The target is a DUF835 domain-containing protein from an unclassified Thermococcus, possibly just one domain of it.

Target sequence: MKIFTLGGASGIFLCDHLEKWELFLTLLNSRKGFVISREPLSFVKRRLGSKEVPVLWLTKVEGENSVHPSRLPYLLQTLVDFMRGEDAPKVVLLDGFEYLVLENGFKPVFKFLTSLKDYALLNNTIVLLPLSKKAFDEREYAMLSKEFPRARSRE

Starting binder sequence: VDPGRLKWLRRIERLLEELMERLRRKGASPERQERFRAALWMAYFRSDFNEEDMERMRRWVESV

Co-folded model of the target and the binder:
Amino acid sequence: MKIFTLGGASGIFLCDHLEKWELFLTLLNSRKGFVISREPLSFVKRRLGSKEVPVLWLTKVEGENSVHPSRLPYLLQTLVDFMRGEDAPKVVLLDGFEYLVLENGFKPVFKFLTSLKDYALLNNTIVLLPLSKKAFDEREYAMLSKEFPRARSRE
Amino acid sequence: VDPGRLKWLRRIERLLEELMERLRRKGASPERQERFRAALWMAYFRSDFNEEDMERMRRWVESV
Repeated sequence: MKIFTLGGASGIFLCDHLEKWELFLTLLNSRKGFVISREPLSFVKRRLGSKEVPVLWLTKVEGENSVHPSRLPYLLQTLVDFMRGEDAPKVVLLDGFEYLVLENGFKPVFKFLTSLKDYALLNNTIVLLPLSKKAFDEREYAMLSKEFPRARSRE
Repeated sequence: VDPGRLKWLRRIERLLEELMERLRRKGASPERQERFRAALWMAYFRSDFNEEDMERMRRWVESV
């Protein structure tokens, strides 16, 4: 199993959708966790097993544990409250990035992410951001790559 | 860490605190508080936020 080598790291890190759960669960072993999920809560809970991790379902379906993709301010506040909760290392799985971009546009979501990154850096938090490179044009992906490192080191 | 970006975020947070205090004094509902908080954040997210934008936002908050 490959694990990124950014021990003591914080901030936002890009990863592939295929590796998002492997990376998240590995980091969760020594951290408090939070999941923003594109998948329904039942699927997420099976992945988590008995682990007690807060989950919000990113969806237009109304529900107690759901959040509409247009609600970037609510997402920001929810994650910042989690980051500031305990003085402990933290990990967030922020799935549904392409869905957020579809709903809000690239620029607002990018601004949301750079804001979130600064809070993560201040609060000993790793945010995993799964994405598909081909969902973005060349300029957009260049901006993402310049601002956010990948979870896996080339070392 | 970008010190300039962090300075902007701290200014936004102070403005949000003032907005929430003003709304609370007026007995605003939780739904109204959420709408106003969201409006301020979305203005920040949707623009290349500069000093003119900050002054406009400050005046808006003061009118609450």

All structures and binding outcomes here are computed predictions, not measurements.

The first mutant carries Gly4Glu, in helix 1 of the binder, and it ranks better. Neither residue makes a steady contact with the target, so the interface offers no explanation. Glutamate favors a helix more than glycine does, and its negative charge suits a helix's N-terminal end, so it may stabilize the binder itself. This mutant becomes the working design.

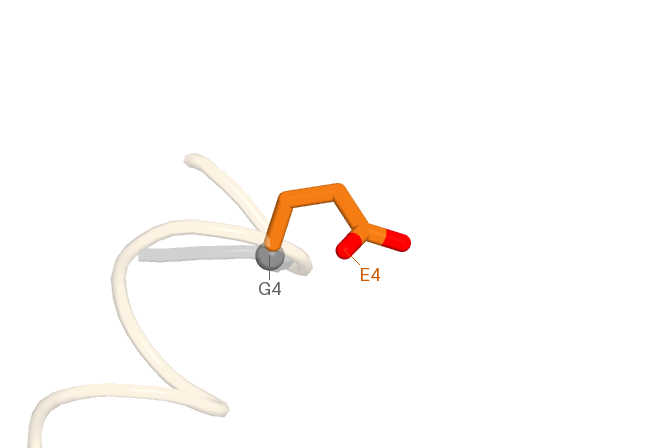
Gly4Glu, with no target residue near enough to draw; in the close-ups, old side chains are gray, new ones orange and target residues blue. These views use one predicted model apiece and draw its polar contacts as dashes; the text follows the consensus of the predictions, so the two can differ.

Next door, Arg5Asn ranks about the same as the working design. The arginine packs against the target's Thr114 and Asp118 and forms salt bridges with Asp118 and Glu147, but also lies near the positive Lys117. Asparagine only grazes Thr114 and Asp118. Relief from that repulsion may offset the lost bridges, which are evidently not essential. Arg5 stays.

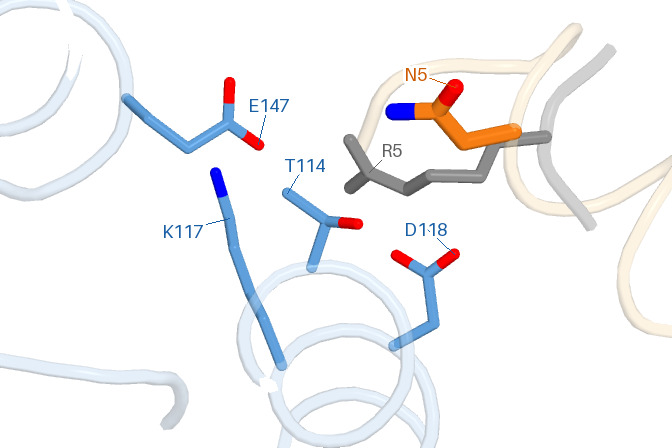
Arg5Asn with target residues Thr114, Lys117, Asp118 and Glu147.

Arg37Trp, in helix 2, gives a better predicted binder. Where arginine only brushes the target's Gln77, tryptophan packs against Pro73, Tyr74 and Gln77, and the binder's Arg46 also picks up packing on Pro108. A broad aromatic ring is a good partner for proline and tyrosine rings, so covering this patch is the likely benefit. Trp37 joins Glu4 in the working design.

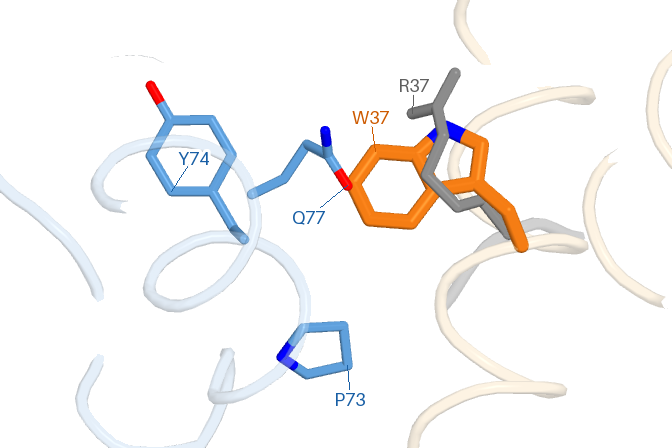
Arg37Trp with target residues Pro73, Tyr74 and Gln77.

With Arg56Ala, in helix 3, the binder is far less likely to bind, by the model. Arg56 has no steady contact with the target, yet the mutant cannot be placed on the target with confidence. The contacts don't account for this, though the arginine might support the binder's own fold. The edit is dropped.

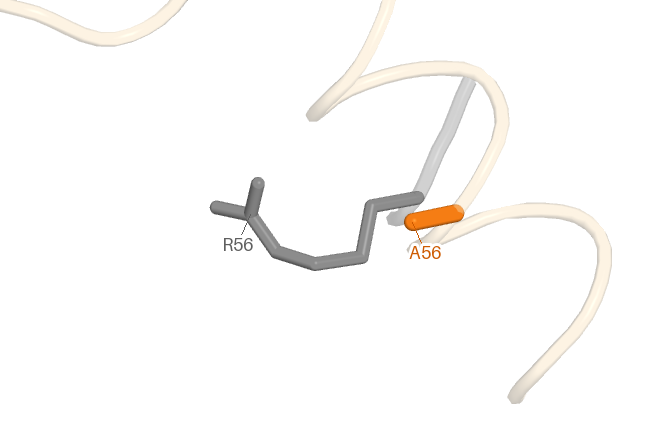
Arg56Ala laid onto the working design's pose, with no target residue near enough to draw.

Back in helix 1, Leu9Pro ranks far worse. Leucine rests on the target's Asp118 and Tyr119, and proline on Ser115 and Tyr119. The binder's Arg5 also loses Thr114 and its bridge to Glu147, while Phe45 loses Leu76. Proline lacks the backbone NH that a helix needs, so distortion of helix 1 could explain why the losses spread. Leu9 is kept.

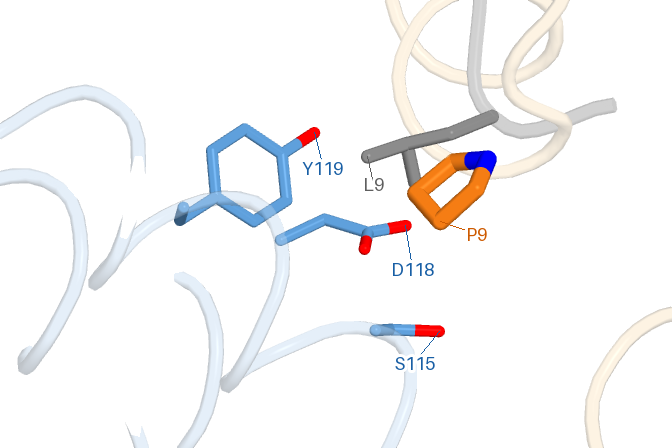
Leu9Pro with target residues Ser115, Asp118 and Tyr119.

The Arg5Gln mutant is a poorer predicted binder. Glutamine packs on the target's Thr114 and hydrogen-bonds to it, and the binder's Leu9 gains contact with Ser115, but the salt bridges to Asp118 and Glu147 are gone. It is tempting to blame those bridges, except that asparagine loses them too at no clear cost. The contacts leave the difference unexplained, and the working design is unchanged.

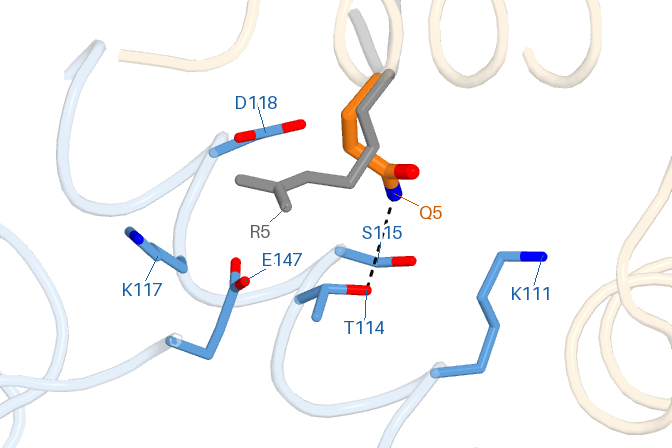
Arg5Gln with target residues Lys111, Thr114, Ser115, Lys117, Asp118 and Glu147.

Tyr44Gln, near the end of helix 2, ranks far worse. In the working design the tyrosine makes only glancing contact with the target's Lys111 and Ser115, but with glutamine the model finds no reliable binding arrangement. Such light contact hardly explains so large a loss. Perhaps the ring helps hold this end of the helix in shape. Tyr44 stays.

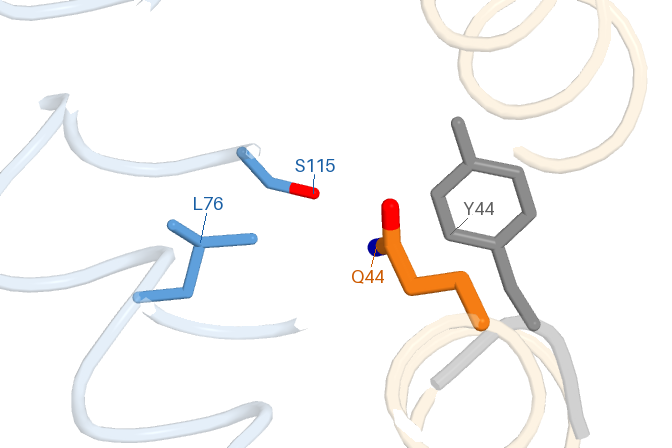
Tyr44Gln laid onto the working design's pose, with target residues Leu76 and Ser115.

Combining Arg5Ser with Tyr44Ser makes the binder much less likely to bind, by the model. The small serines replace both the arginine that reaches the target's Asp118 and Glu147 and the ring beside Lys111 and Ser115, and the mutant's placement becomes uncertain. The two effects cannot be separated, although the result is consistent with the sensitivity already seen at position 44. Neither edit is kept.

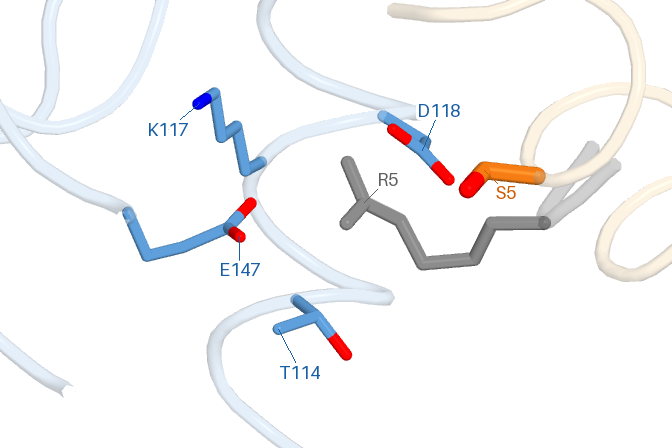
Arg5Ser from the Arg5Ser and Tyr44Ser mutant, laid onto the working design's pose, with target residues Thr114, Lys117, Asp118 and Glu147.

Tyr44Leu yields a far poorer predicted binder. Leucine puts a sizeable nonpolar group in place of the ring that skims the target's Lys111 and Ser115, yet again no dependable complex emerges. Hydrophobicity alone seems insufficient here, which points toward tyrosine's length, flat shape or hydroxyl. The edit is discarded.

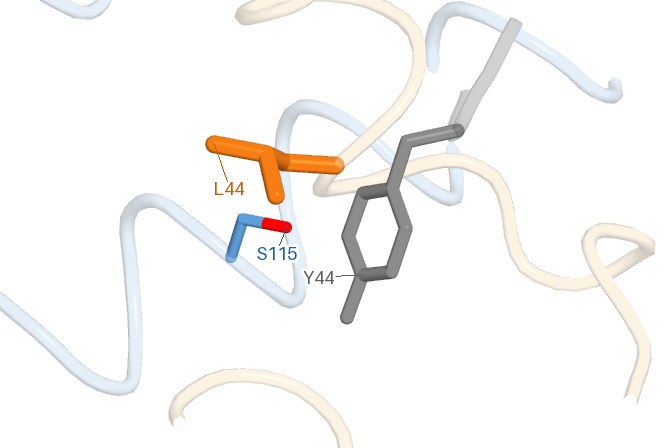
Tyr44Leu laid onto the working design's pose, with target residue Ser115.

One residue along in helix 2, Phe45Ile ranks far worse. Phenylalanine nestles among the target's Leu72, Pro73, Leu76, Pro108, Lys111 and Phe112, a largely nonpolar pocket, whereas the isoleucine mutant has no position the model trusts. Isoleucine is shorter and branches close to the backbone, so it probably cannot fill the space the ring does. Phe45 remains.

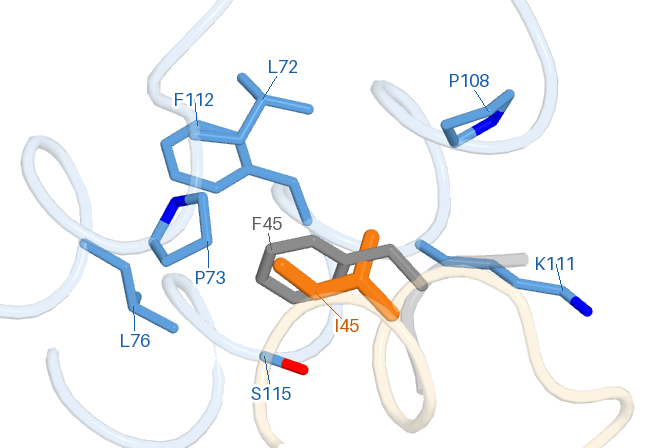
Phe45Ile with target residues Leu72, Pro73, Leu76, Pro108, Lys111, Phe112 and Ser115.

A mutant with Arg5Trp and Arg10Tyr, both in helix 1, is a much poorer predicted binder. Trp5 packs on the target's Asp118 and Leu121, giving up Thr114 and the salt bridges, and the binder's Val1 loses its own contact with Leu121. Tyr10 removes a positive charge near the target's Arg84 but makes no steady contact. The bulky tryptophan may displace the binder's N-terminus, though either edit could be responsible. Both are dropped.

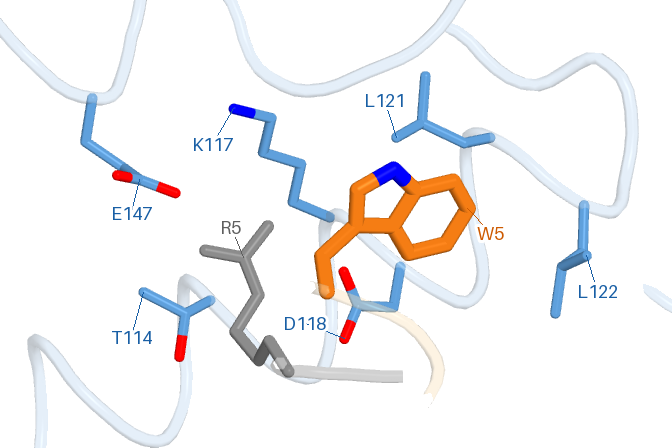
Arg5Trp from the Arg5Trp and Arg10Tyr mutant, with target residues Thr114, Lys117, Asp118, Leu121, Leu122 and Glu147.

Val1Lys together with Phe45Leu ranks far worse. At the binder's N-terminus, lysine loses the nonpolar contact that valine makes with the target's Leu121. In the pocket, Leu45 still reaches Leu72, Lys111 and Phe112 but no longer Pro73, Leu76 or Pro108. A partly empty pocket would fit the isoleucine result, but the lysine may share the blame. The working design keeps Val1 and Phe45.

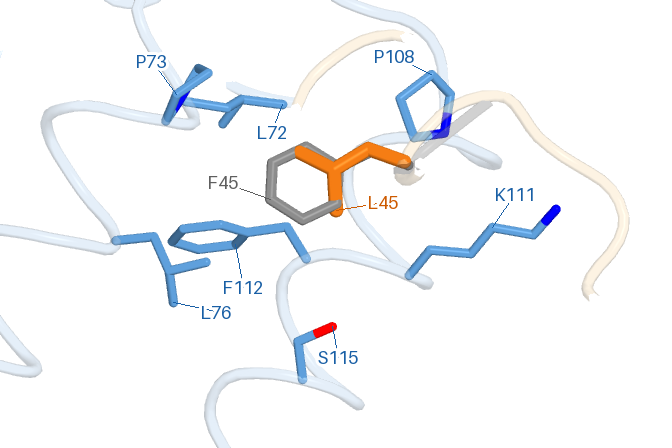
Phe45Leu from the Val1Lys and Phe45Leu mutant, with target residues Leu72, Pro73, Leu76, Pro108, Lys111, Phe112 and Ser115.

The model rates a mutant with Leu9Phe and Asp48Glu as far less likely to bind. Phe9 packs on the target's Ser115 and Asp118, losing leucine's contact with Tyr119. In the loop after helix 2, Glu48 still touches the target's Lys107 but lacks the salt bridge that aspartate forms with it. Each edit preserves the chemical class while adding size, so a poorer fit at either site is plausible. Neither is carried forward.

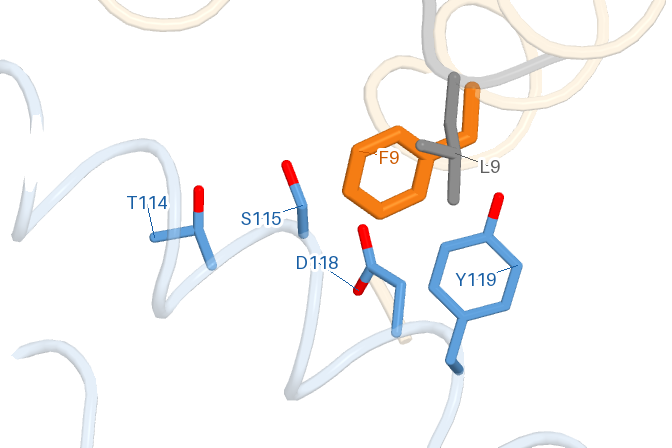
Leu9Phe from the Leu9Phe and Asp48Glu mutant, with target residues Thr114, Ser115, Asp118 and Tyr119.

Pairing Phe45Tyr with Asp48Leu ranks far worse. The mutant has no well-defined placement, so its contacts cannot be read. Tyrosine would bring a hydroxyl into the nonpolar pocket by the target's Leu72 and Phe112, and leucine cannot form a salt bridge with Lys107. Either could be costly, and both are set aside.

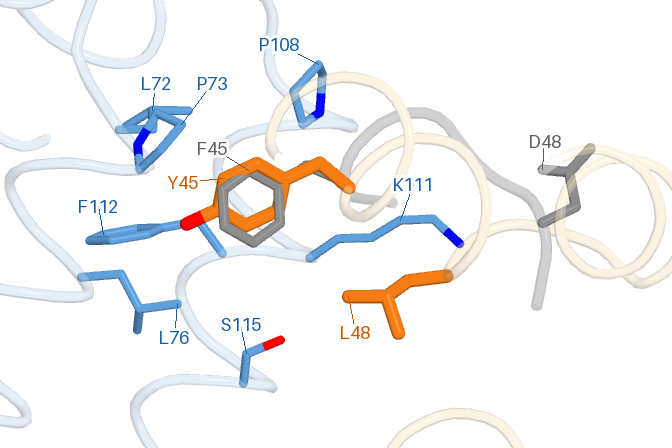
Phe45Tyr and Asp48Leu laid onto the working design's pose, with target residues Leu72, Pro73, Leu76, Pro108, Lys111, Phe112 and Ser115.

Tyr44His is a far poorer predicted binder. Histidine offers a smaller, more polar ring near the target's Lys111 and Ser115, and the model again cannot settle on a complex. With glutamine and leucine faring similarly, the position appears to need something quite specific to tyrosine, even if the contacts don't reveal what. Tyr44 is retained.

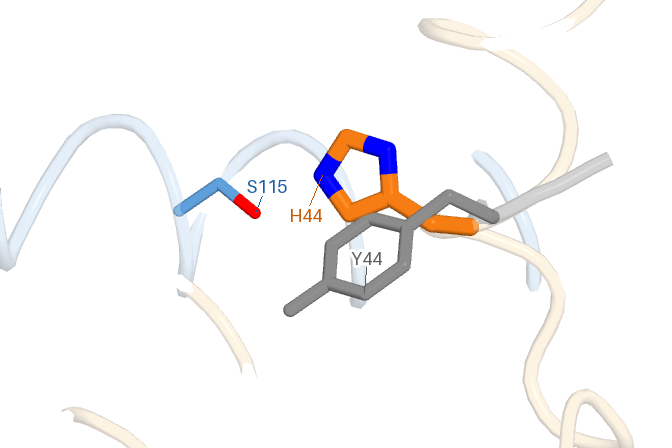
Tyr44His laid onto the working design's pose, with target residue Ser115.

Also in helix 2, Met42Phe ranks far worse. Both side chains pack against the target's Leu72 and Pro73, so a change of partners is not the cause. One possibility is that flexible methionine molds to this surface in a way that a rigid ring cannot. Met42 stays.

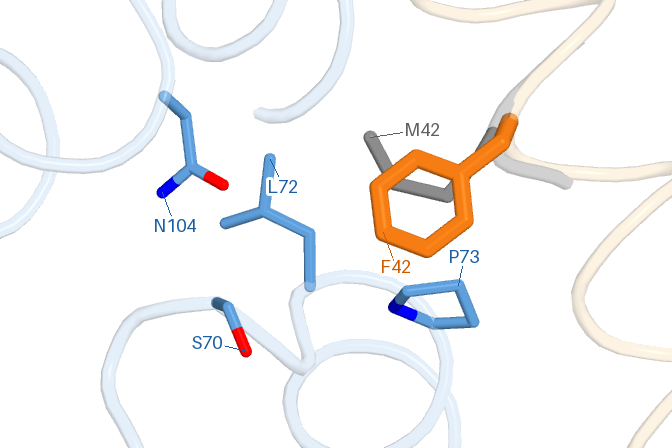
Met42Phe with target residues Ser70, Leu72, Pro73 and Asn104.

Ala38Ser plus Phe49Asp makes the binder more likely to bind, by the model. In helix 2, Ser38 packs on the target's Pro73 just as alanine does. In the following loop, Asp49 replaces phenylalanine's packing on the target's Lys111 with a salt bridge, and the binder's Ser47 gains a hydrogen bond to the same lysine. These polar contacts are the likeliest source of the gain, although neither edit is tested alone. Both enter the working design.

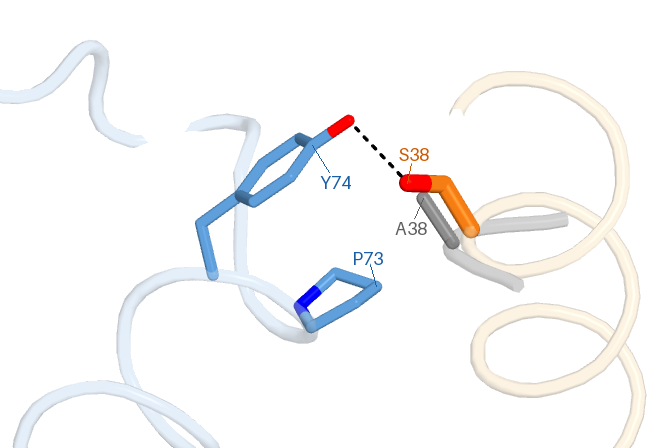
Ala38Ser from the Ala38Ser and Phe49Asp mutant, with target residues Pro73 and Tyr74.

Glu13Arg, in helix 1, ranks far worse. Like glutamate, arginine packs on the target's Tyr119 and hydrogen-bonds to it. Elsewhere, the binder's Trp37 loses Tyr74, and Arg10 moves away from the target's Arg84. Glu13 forms a salt bridge with Arg84 in the starting design, so reversing its charge may repel that residue and shift the binder. That is uncertain, since the working design shows no such bridge. Glu13 is kept.

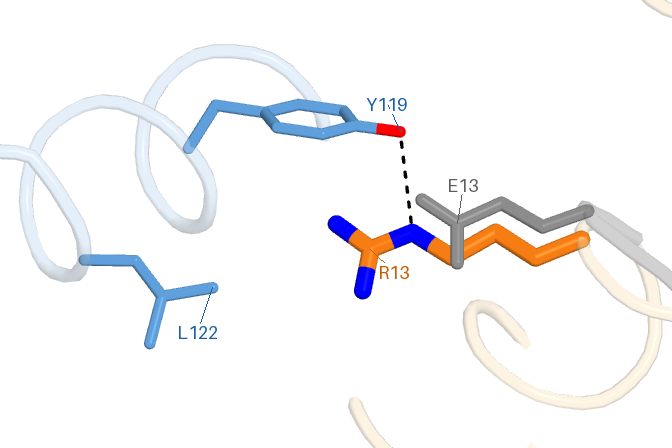
Glu13Arg with target residues Tyr119 and Leu122.

The best design overall carries Gly4Glu, Arg37Trp, Ala38Ser and Phe49Asp. It ranks far better than the starting binder, and its interface is predicted with confidence.

Final binder sequence: VDPERLKWLRRIERLLEELMERLRRKGASPERQERFWSALWMAYFRSDDNEEDMERMRRWVESV

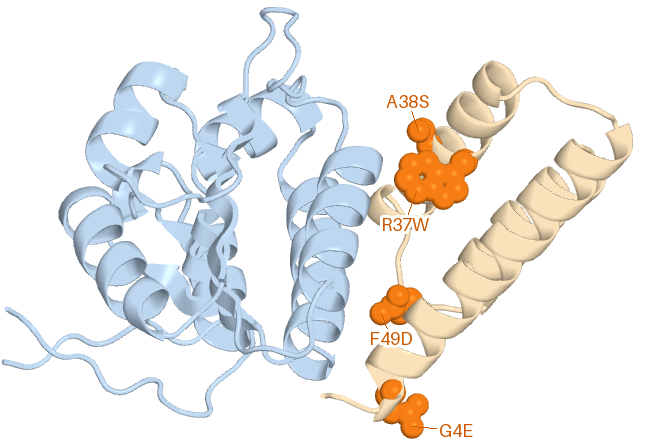
The whole final complex, with the target in pale blue, the binder in pale orange and the side chains that differ from the start as orange spheres.

For this target, the predictions favor a nonpolar core on binder helix 2. Phe45 fills the pocket formed by the target's Leu72, Pro73, Leu76, Pro108, Lys111 and Phe112. Around the target's Pro73, the favored arrangement is a large aromatic at binder position 37, a small residue at 38 and methionine at 42, along with Trp41, which is never varied. Position 44 favors tyrosine, despite its modest contact with the target's Lys111.

At the edges, the favored design matches the target's charges. The binder's Asp48 and Asp49 pair with the target's Lys107 and Lys111, Ser47 hydrogen-bonds to Lys111, and the untested Glu34 pairs with Arg71. In helix 1, the predictions favor Leu9 and Glu13 against the target's Tyr119, and glutamate over glycine at position 4. Position 5 does about as well with asparagine as with arginine.

The predictions argue against proline at binder position 9, arginine at 13, phenylalanine at 42, isoleucine at 45 and, less strongly, glutamine at 5. Leucine and tyrosine at 45 are also suspect, though seen only in paired edits. Finally, they favor keeping Tyr44 and Arg56, which show that a residue making little or no contact with the target is not necessarily free to change.